# Fitting a minibinder to a bacterial antibiotic biosynthesis monooxygenase

A surface that mixes oily patches with charges of both signs poses an awkward problem: covering it displaces water, and buried polar groups then need new partners. This site on a bacterial antibiotic biosynthesis monooxygenase presented such a mixture, spread over helices, strands and loops.

Target sequence: MGVIRLTGTLTSTPDEVERVRAALCAHVSLTRAEPGCLSFDMTETAPGVFSVVECFADRAAFDAHQQRTRASDWWQVTGHMTRDFDPSEA

Starting minibinder, 68 residues: SNLSEEERNKIDDEIMWLIFVVQRTYRRLKRMLEAIFGPDDEIAQRIIESLERIKDTIVEILYRLLRR

Structure prediction before any mutation:
Amino acid sequence: MGVIRLTGTLTSTPDEVERVRAALCAHVSLTRAEPGCLSFDMTETAPGVFSVVECFADRAAFDAHQQRTRASDWWQVTGHMTRDFDPSEA
Amino acid sequence: SNLSEEERNKIDDEIMWLIFVVQRTYRRLKRMLEAIFGPDDEIAQRIIESLERIKDTIVEILYRLLRR
Repeated sequence: MGVIRLTGTLTSTPDEVERVRAALCAHVSLTRAEPGCLSFDMTETAPGVFSVVECFADRAAFDAHQQRTRASDWWQVTGHMTRDFDPSEA
Repeated sequence: SNLSEEERNKIDDEIMWLIFVVQRTYRRLKRMLEAIFGPDDEIAQRIIESLERIKDTIVEILYRLLRR
């Protein structure tokens, strides 16, 4: 299983966007510290639209990231929000 | 639930992967329809719009399963 690359967007309502902004930096920092995270960039590219580009060494690293994400404050803030993600293998 | 934490995590990993596969399948179908009929074909675009709504519904349901 090769490198897992994912790009996509997370879209927040105006009512929730400040909470997403407040949680973003910690989510990025924690993700970059994960074993097998090769890169992780998430930024607000339009009001309430957060674009992500991420790379993980293999499927196991990607799954570990998703498991940690689902257990995190980030997921409590954003887990219900619309996501349009596009994974690929290199 | 009588599933262990490890079993639930494994199921959730597969649900997450399925979300990605559904989105990728939609993009492949859209590209195929546009290649066959052209990006401006009215009937093809109506089919693509319907497929997009189906994809969005499936993805939403799967995310709700993750949040259970």

Every structure and binding effect described here was predicted by computer, not measured. Each design added one or two swaps to the baseline, meaning the best design so far. The first baseline was the starting sequence, which had no reliable placement on the target.

## 1. Met16→Glu

Met16→Glu was predicted to stabilize the complex greatly. The binder now took up a defined position, with Glu16, in its first helix, hydrogen-bonding to target Gln66, forming a salt bridge with target Arg70 and resting against both. A carboxylate probably suited this polar stretch of target helix because it could pair with both side chains, as oily methionine could not. This design became the baseline.

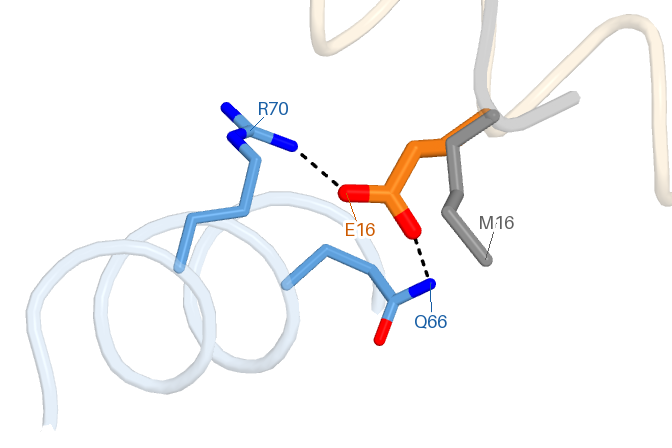
Met16→Glu beside target Gln66 and Arg70, with the old side chain gray, the new one orange and target residues blue. Throughout, dashed lines are the polar contacts of just the one model drawn; the description keeps to bonds found in a majority of the models.

## 2. Asp13→Glu

With Asp13→Glu, the design was expected to be a weaker binder, and it was dropped. In the first helix, Asp13 had offset its closeness to the like-charged target Asp63 with a hydrogen bond to target Gln67 and a salt bridge to target Arg70. Glu13 kept the repulsion and lost both bonds, perhaps because its extra carbon misplaced the carboxylate. Binder Asn9 also lost a backbone hydrogen bond with that arginine.

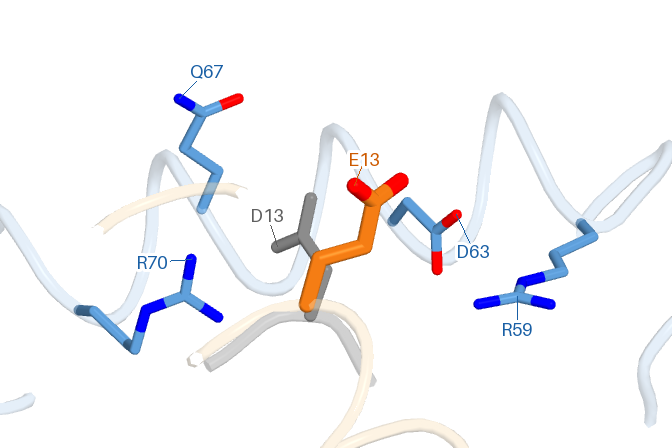
Asp13→Glu near target Asp63, Gln67 and Arg70.

## 3. Asp12→Val and Gln23→Glu

Together, Asp12→Val and Gln23→Glu were predicted to destabilize the complex severely. Both sat in the first helix, where Asp12 had leaned on target Arg70, while Gln23 had touched target Phe85 and Pro87 and hydrogen-bonded to the phenylalanine's backbone. No dependable arrangement survived. Glutamate cannot donate a hydrogen bond as glutamine can, and valine offers arginine no charge, so either swap may have been responsible. Neither was kept.

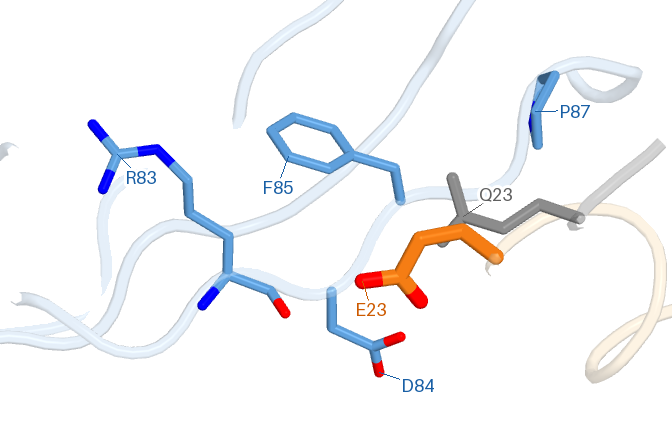
Gln23→Glu beside target Arg83, Asp84, Phe85 and Pro87.

## 4. Trp17→Glu and Tyr63→Trp

A far weaker binder was expected from Trp17→Glu with Tyr63→Trp. From the first helix, Trp17 had covered target Ile4, Arg59 and Phe62; from the second, Tyr63 had lain against target Arg83. The new design could not be placed reliably. Putting a charge on a largely nonpolar patch was a plausible cause, though the second swap may have contributed. The baseline stood.

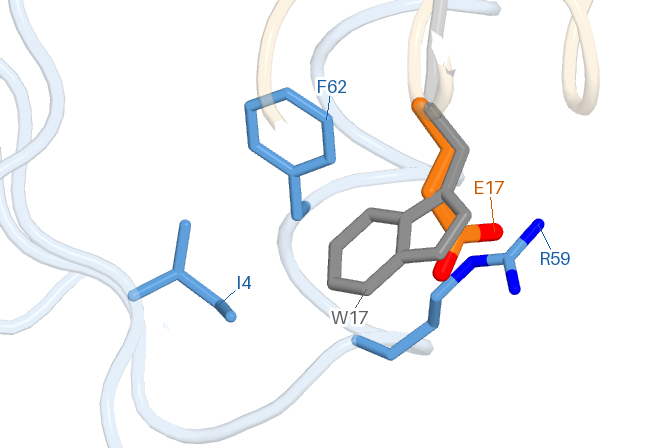
Trp17→Glu overlaid on the baseline's pose, with target Ile4, Arg59 and Phe62.

## 5. Trp17→Phe

On its own, Trp17→Phe was predicted to destabilize the complex greatly, and it was discarded. Tryptophan's fit against target Ile4, Arg59 and Phe62 gave way to an uncertain binding position. An aromatic ring alone was apparently insufficient, suggesting that this patch needed tryptophan's broader surface.

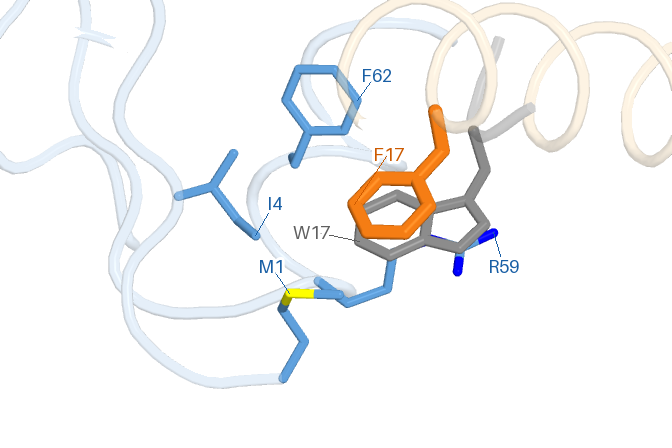
Trp17→Phe among target Met1, Ile4, Arg59 and Phe62.

## 6. Glu14→Trp

The design carrying Glu14→Trp was expected to be a much weaker binder. Glu14, in the first helix, had formed a salt bridge with target Arg59, whereas the variant found no convincing position. The lost charge pair, the added bulk or both could explain this. Glutamate stayed.

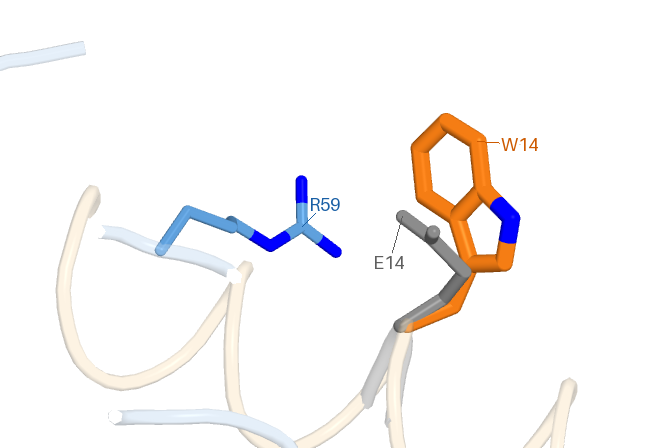
Glu14→Trp overlaid on the baseline's pose, beside target Arg59.

## 7. Leu66→Val

Leu66→Val was predicted to destabilize the complex. Leucine had reached from the binder's second helix to target Trp75, but valine touched target Arg70 instead. The shorter side chain probably gave up useful nonpolar contact, and valine also tends to sit less comfortably in helices. The baseline kept leucine.

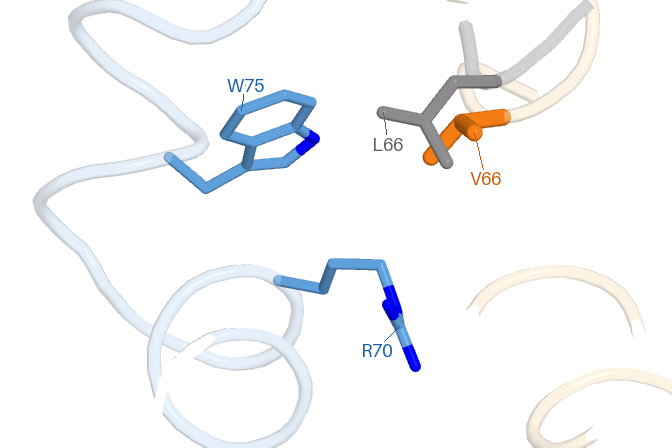
Leu66→Val with target Arg70 and Trp75.

## 8. Glu16→Ala and Arg27→Lys

Combining Glu16→Ala with Arg27→Lys gave a design expected to be a far weaker binder. Ala16 still touched target Gln66 but lost the hydrogen bond to it and the salt bridge to target Arg70. Farther along the first helix, Lys27 preserved arginine's salt bridge to target Asp86 but not its hydrogen bond to the backbone of target Pro87. Binder Asn9 and Leu66 also lost contacts. The first design suggested that the missing carboxylate mattered, although this pair could not apportion the damage. Both swaps were dropped.

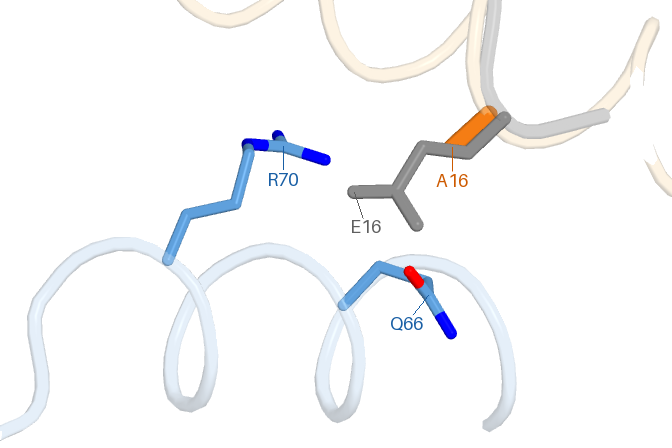
Glu16→Ala beside target Gln66 and Arg70.

## 9. Asp13→Gly and Arg31→Gln

Asp13→Gly with Arg31→Gln was predicted to leave the complex about as stable as before, so the baseline remained. Gly13 only grazed target Arg70, and Gln31, in the first helix, lost arginine's glancing contact with target Glu89. Losing aspartate's bonds may have been balanced by ending its repulsion with target Asp63, though the paired swap left this uncertain.

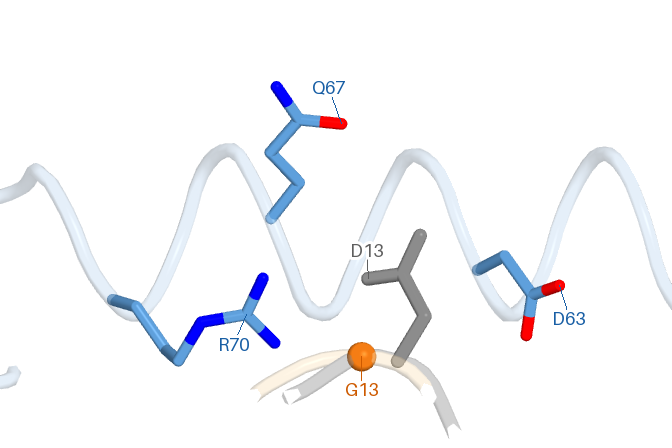
Asp13→Gly near target Asp63, Gln67 and Arg70.

## 10. Asp13→Trp

A large destabilization of the complex was predicted for Asp13→Trp. Aspartate had nestled among target Asp63, Gln67 and Arg70, but with tryptophan the binder had no trustworthy placement. The ring system was probably too bulky for this polar spot, and the swap was rejected.

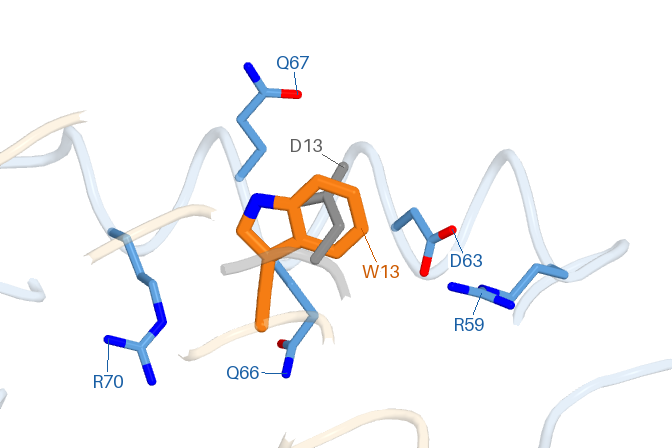
Asp13→Trp among target Asp63, Gln66, Gln67 and Arg70.

## 11. Asp13→Asn

Asp13→Asn was expected to make a stronger binder. Asn13 still rested on target Asp63, now without a charge conflict, and hydrogen-bonded to target Gln67 and Arg70. Binder Asn9 also gained contact with that glutamine. Asparagine has nearly aspartate's shape, so it seemingly preserved the fit while shedding the repulsion, which appeared worth the lost salt bridge. This became the baseline.

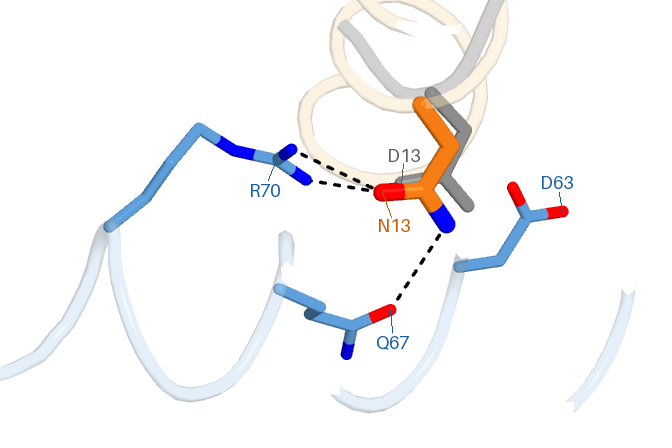
Asp13→Asn beside target Asp63, Gln67 and Arg70.

## 12. Arg27→Tyr and Ala35→Arg

The pair Arg27→Tyr and Ala35→Arg was predicted to stabilize the complex, and both were carried forward. Tyr27 gave up arginine's salt bridge to target Asp86 but stayed against that residue and hydrogen-bonded to target Asp84 on the same strand. Position 35, late in the binder's first helix, made no lasting target contact before or after. The contacts pointed toward tyrosine, but this design did not isolate it.

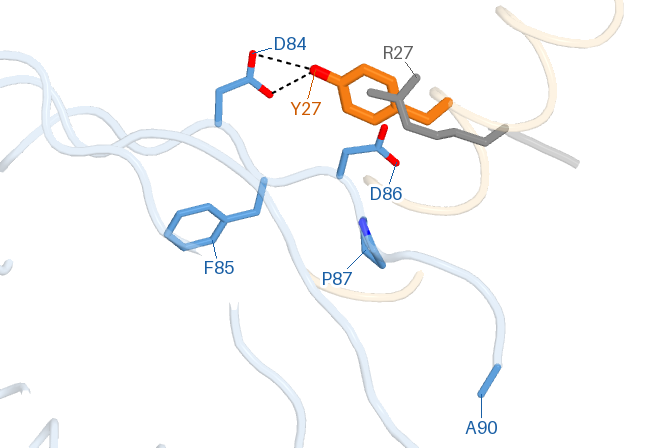
Arg27→Tyr along target Asp84, Phe85, Asp86 and Pro87.

## 13. Phe20→Ala

With Phe20→Ala, a much weaker binder was expected. Phe20, midway along the first helix, had contacted target Ile4, Leu6, Phe62 and Pro87. Alanine reached only the proline, and the binder shifted. The ring had probably anchored the helix by filling this hydrophobic patch, which a methyl group could not do. Phenylalanine was retained.

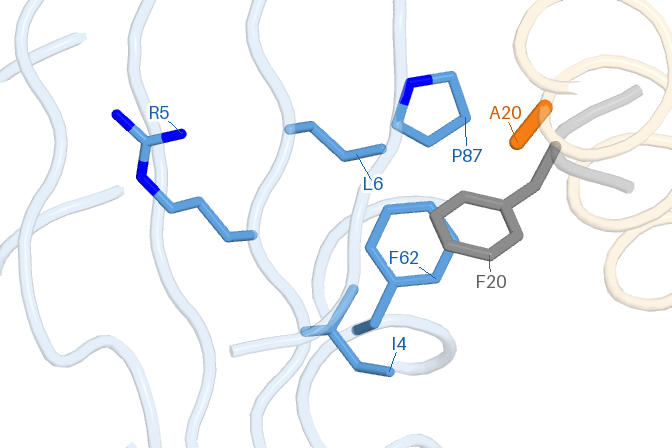
Phe20→Ala among target Ile4, Leu6, Phe62 and Pro87.

## 14. Asn13→Trp

Asn13→Trp was predicted to destabilize the complex severely. Asparagine had hydrogen-bonded to target Gln67 and Arg70, whereas tryptophan again left the binder without a credible position. This reinforced the inference that the spot had little room, and the baseline was unchanged.

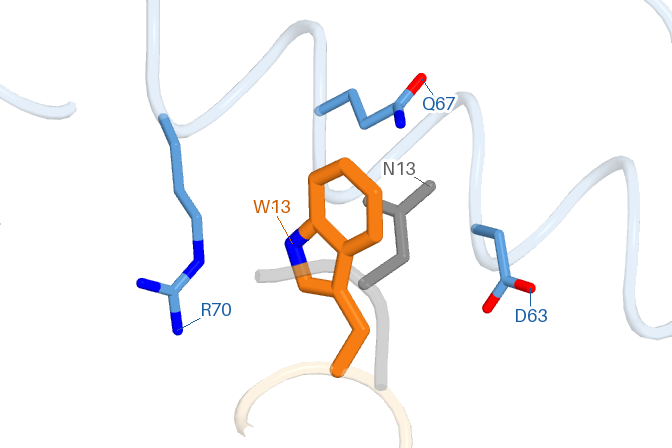
Asn13→Trp near target Asp63, Gln67 and Arg70.

## 15. Ser4→Thr and Glu16→Asp

A stronger binder was expected from Ser4→Thr with Glu16→Asp. Asp16 retained the hydrogen bond to target Gln66 and the salt bridge to target Arg70, though it no longer pressed against the arginine. Binder Asp12 gained a backbone hydrogen bond with that same arginine, so the shorter acid perhaps let the helix settle better. Binder position 4, in a loop, had no persistent target contact either way, but an indirect contribution remained possible. Both swaps entered the baseline.

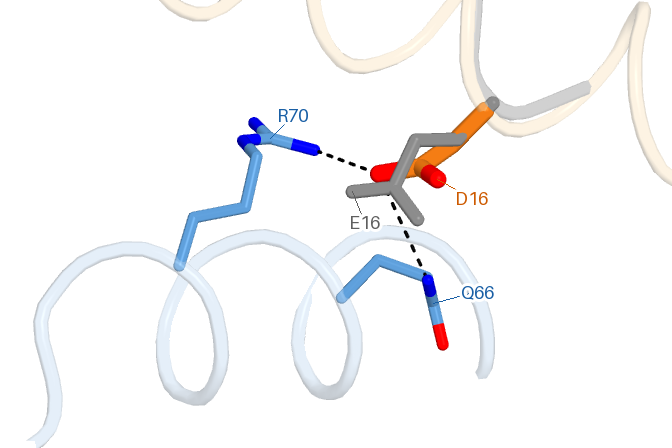
Glu16→Asp beside target Gln66 and Arg70.

## 16. Tyr27→Arg

Tyr27→Arg was predicted to destabilize the complex. Arginine recovered its bonds to target Asp86 and the target Pro87 backbone but lost tyrosine's hydrogen bond to target Asp84. Salt bridges from binder Arg31 to target Asp86 and from binder Lys55 to target Asp84 disappeared. Binder Phe20 also left target Phe62, and binder Arg67 approached the like-charged target Arg83. This single swap suggested that tyrosine better supported the surrounding interface, and it stayed.

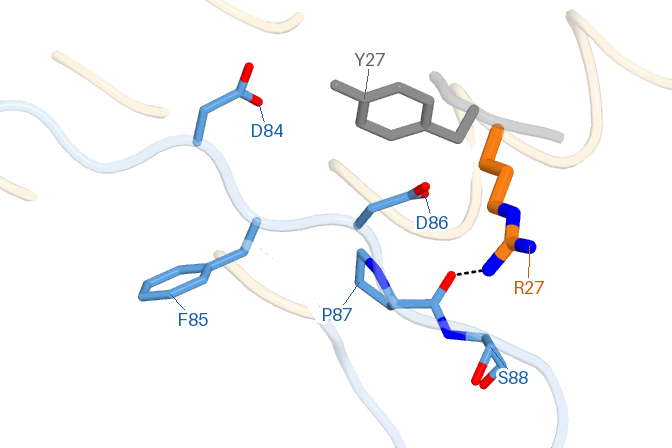
Tyr27→Arg along target Asp84, Phe85, Asp86 and Pro87.

## 17. Trp17→Tyr and Arg31→Lys

The design with Trp17→Tyr and Arg31→Lys was expected to be a weaker binder. Tyr17 kept contact with target Arg59 and Phe62 but missed target Ile4, while Lys31 lost arginine's salt bridge to target Asp86. Binder Tyr27 gained contact with target Pro87, but binder Arg67 again neared target Arg83. Shorter reach at either swapped position could explain the outcome, and neither swap was kept.

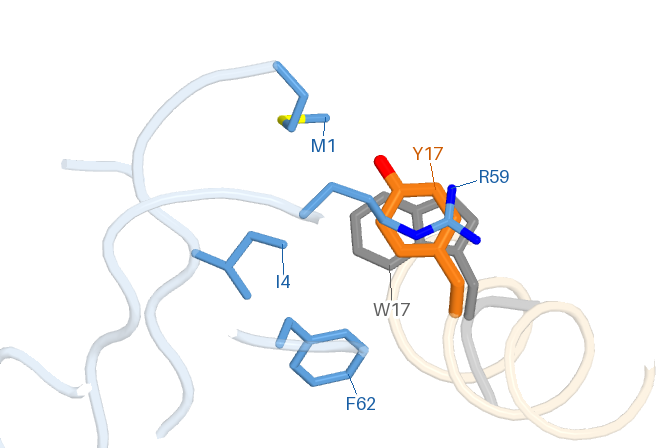
Trp17→Tyr among target Met1, Ile4, Arg59 and Phe62.

## What this target wants from a binder

Design 15 was the best overall, expected to be a far stronger binder than the start, with a confidently modelled interface. It carried Ser4→Thr, Asp13→Asn, Met16→Asp, Arg27→Tyr and Ala35→Arg.

Final sequence: SNLTEEERNKIDNEIDWLIFVVQRTYYRLKRMLERIFGPDDEIAQRIIESLERIKDTIVEILYRLLRR

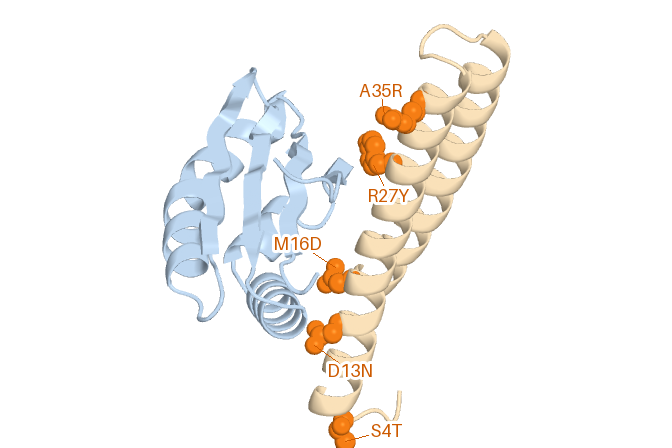
The final complex, with the target pale blue, the binder pale orange and side chains that differ from the start as orange spheres.

The predictions favored an interface carried mainly by the binder's first helix, with large aromatics, Trp17 and Phe20, covering the hydrophobic patch around target Ile4 and Phe62. Beside it, they favored an acid at binder position 16 for target Gln66 and Arg70, another at 14 for target Arg59, and a small neutral amide at 13 next to target Asp63. Along the target strand from Asp84 to Asp86, binder Gln23 and Tyr27 supplied hydrogen bonds and binder Arg31 and Lys55 supplied positive charges, although only tyrosine was tested alone.

The predictions disfavored shrinking binder residues 17, 20 or 66, removing the acids at 14 or 16, and putting a longer acid or a bulky ring at 13.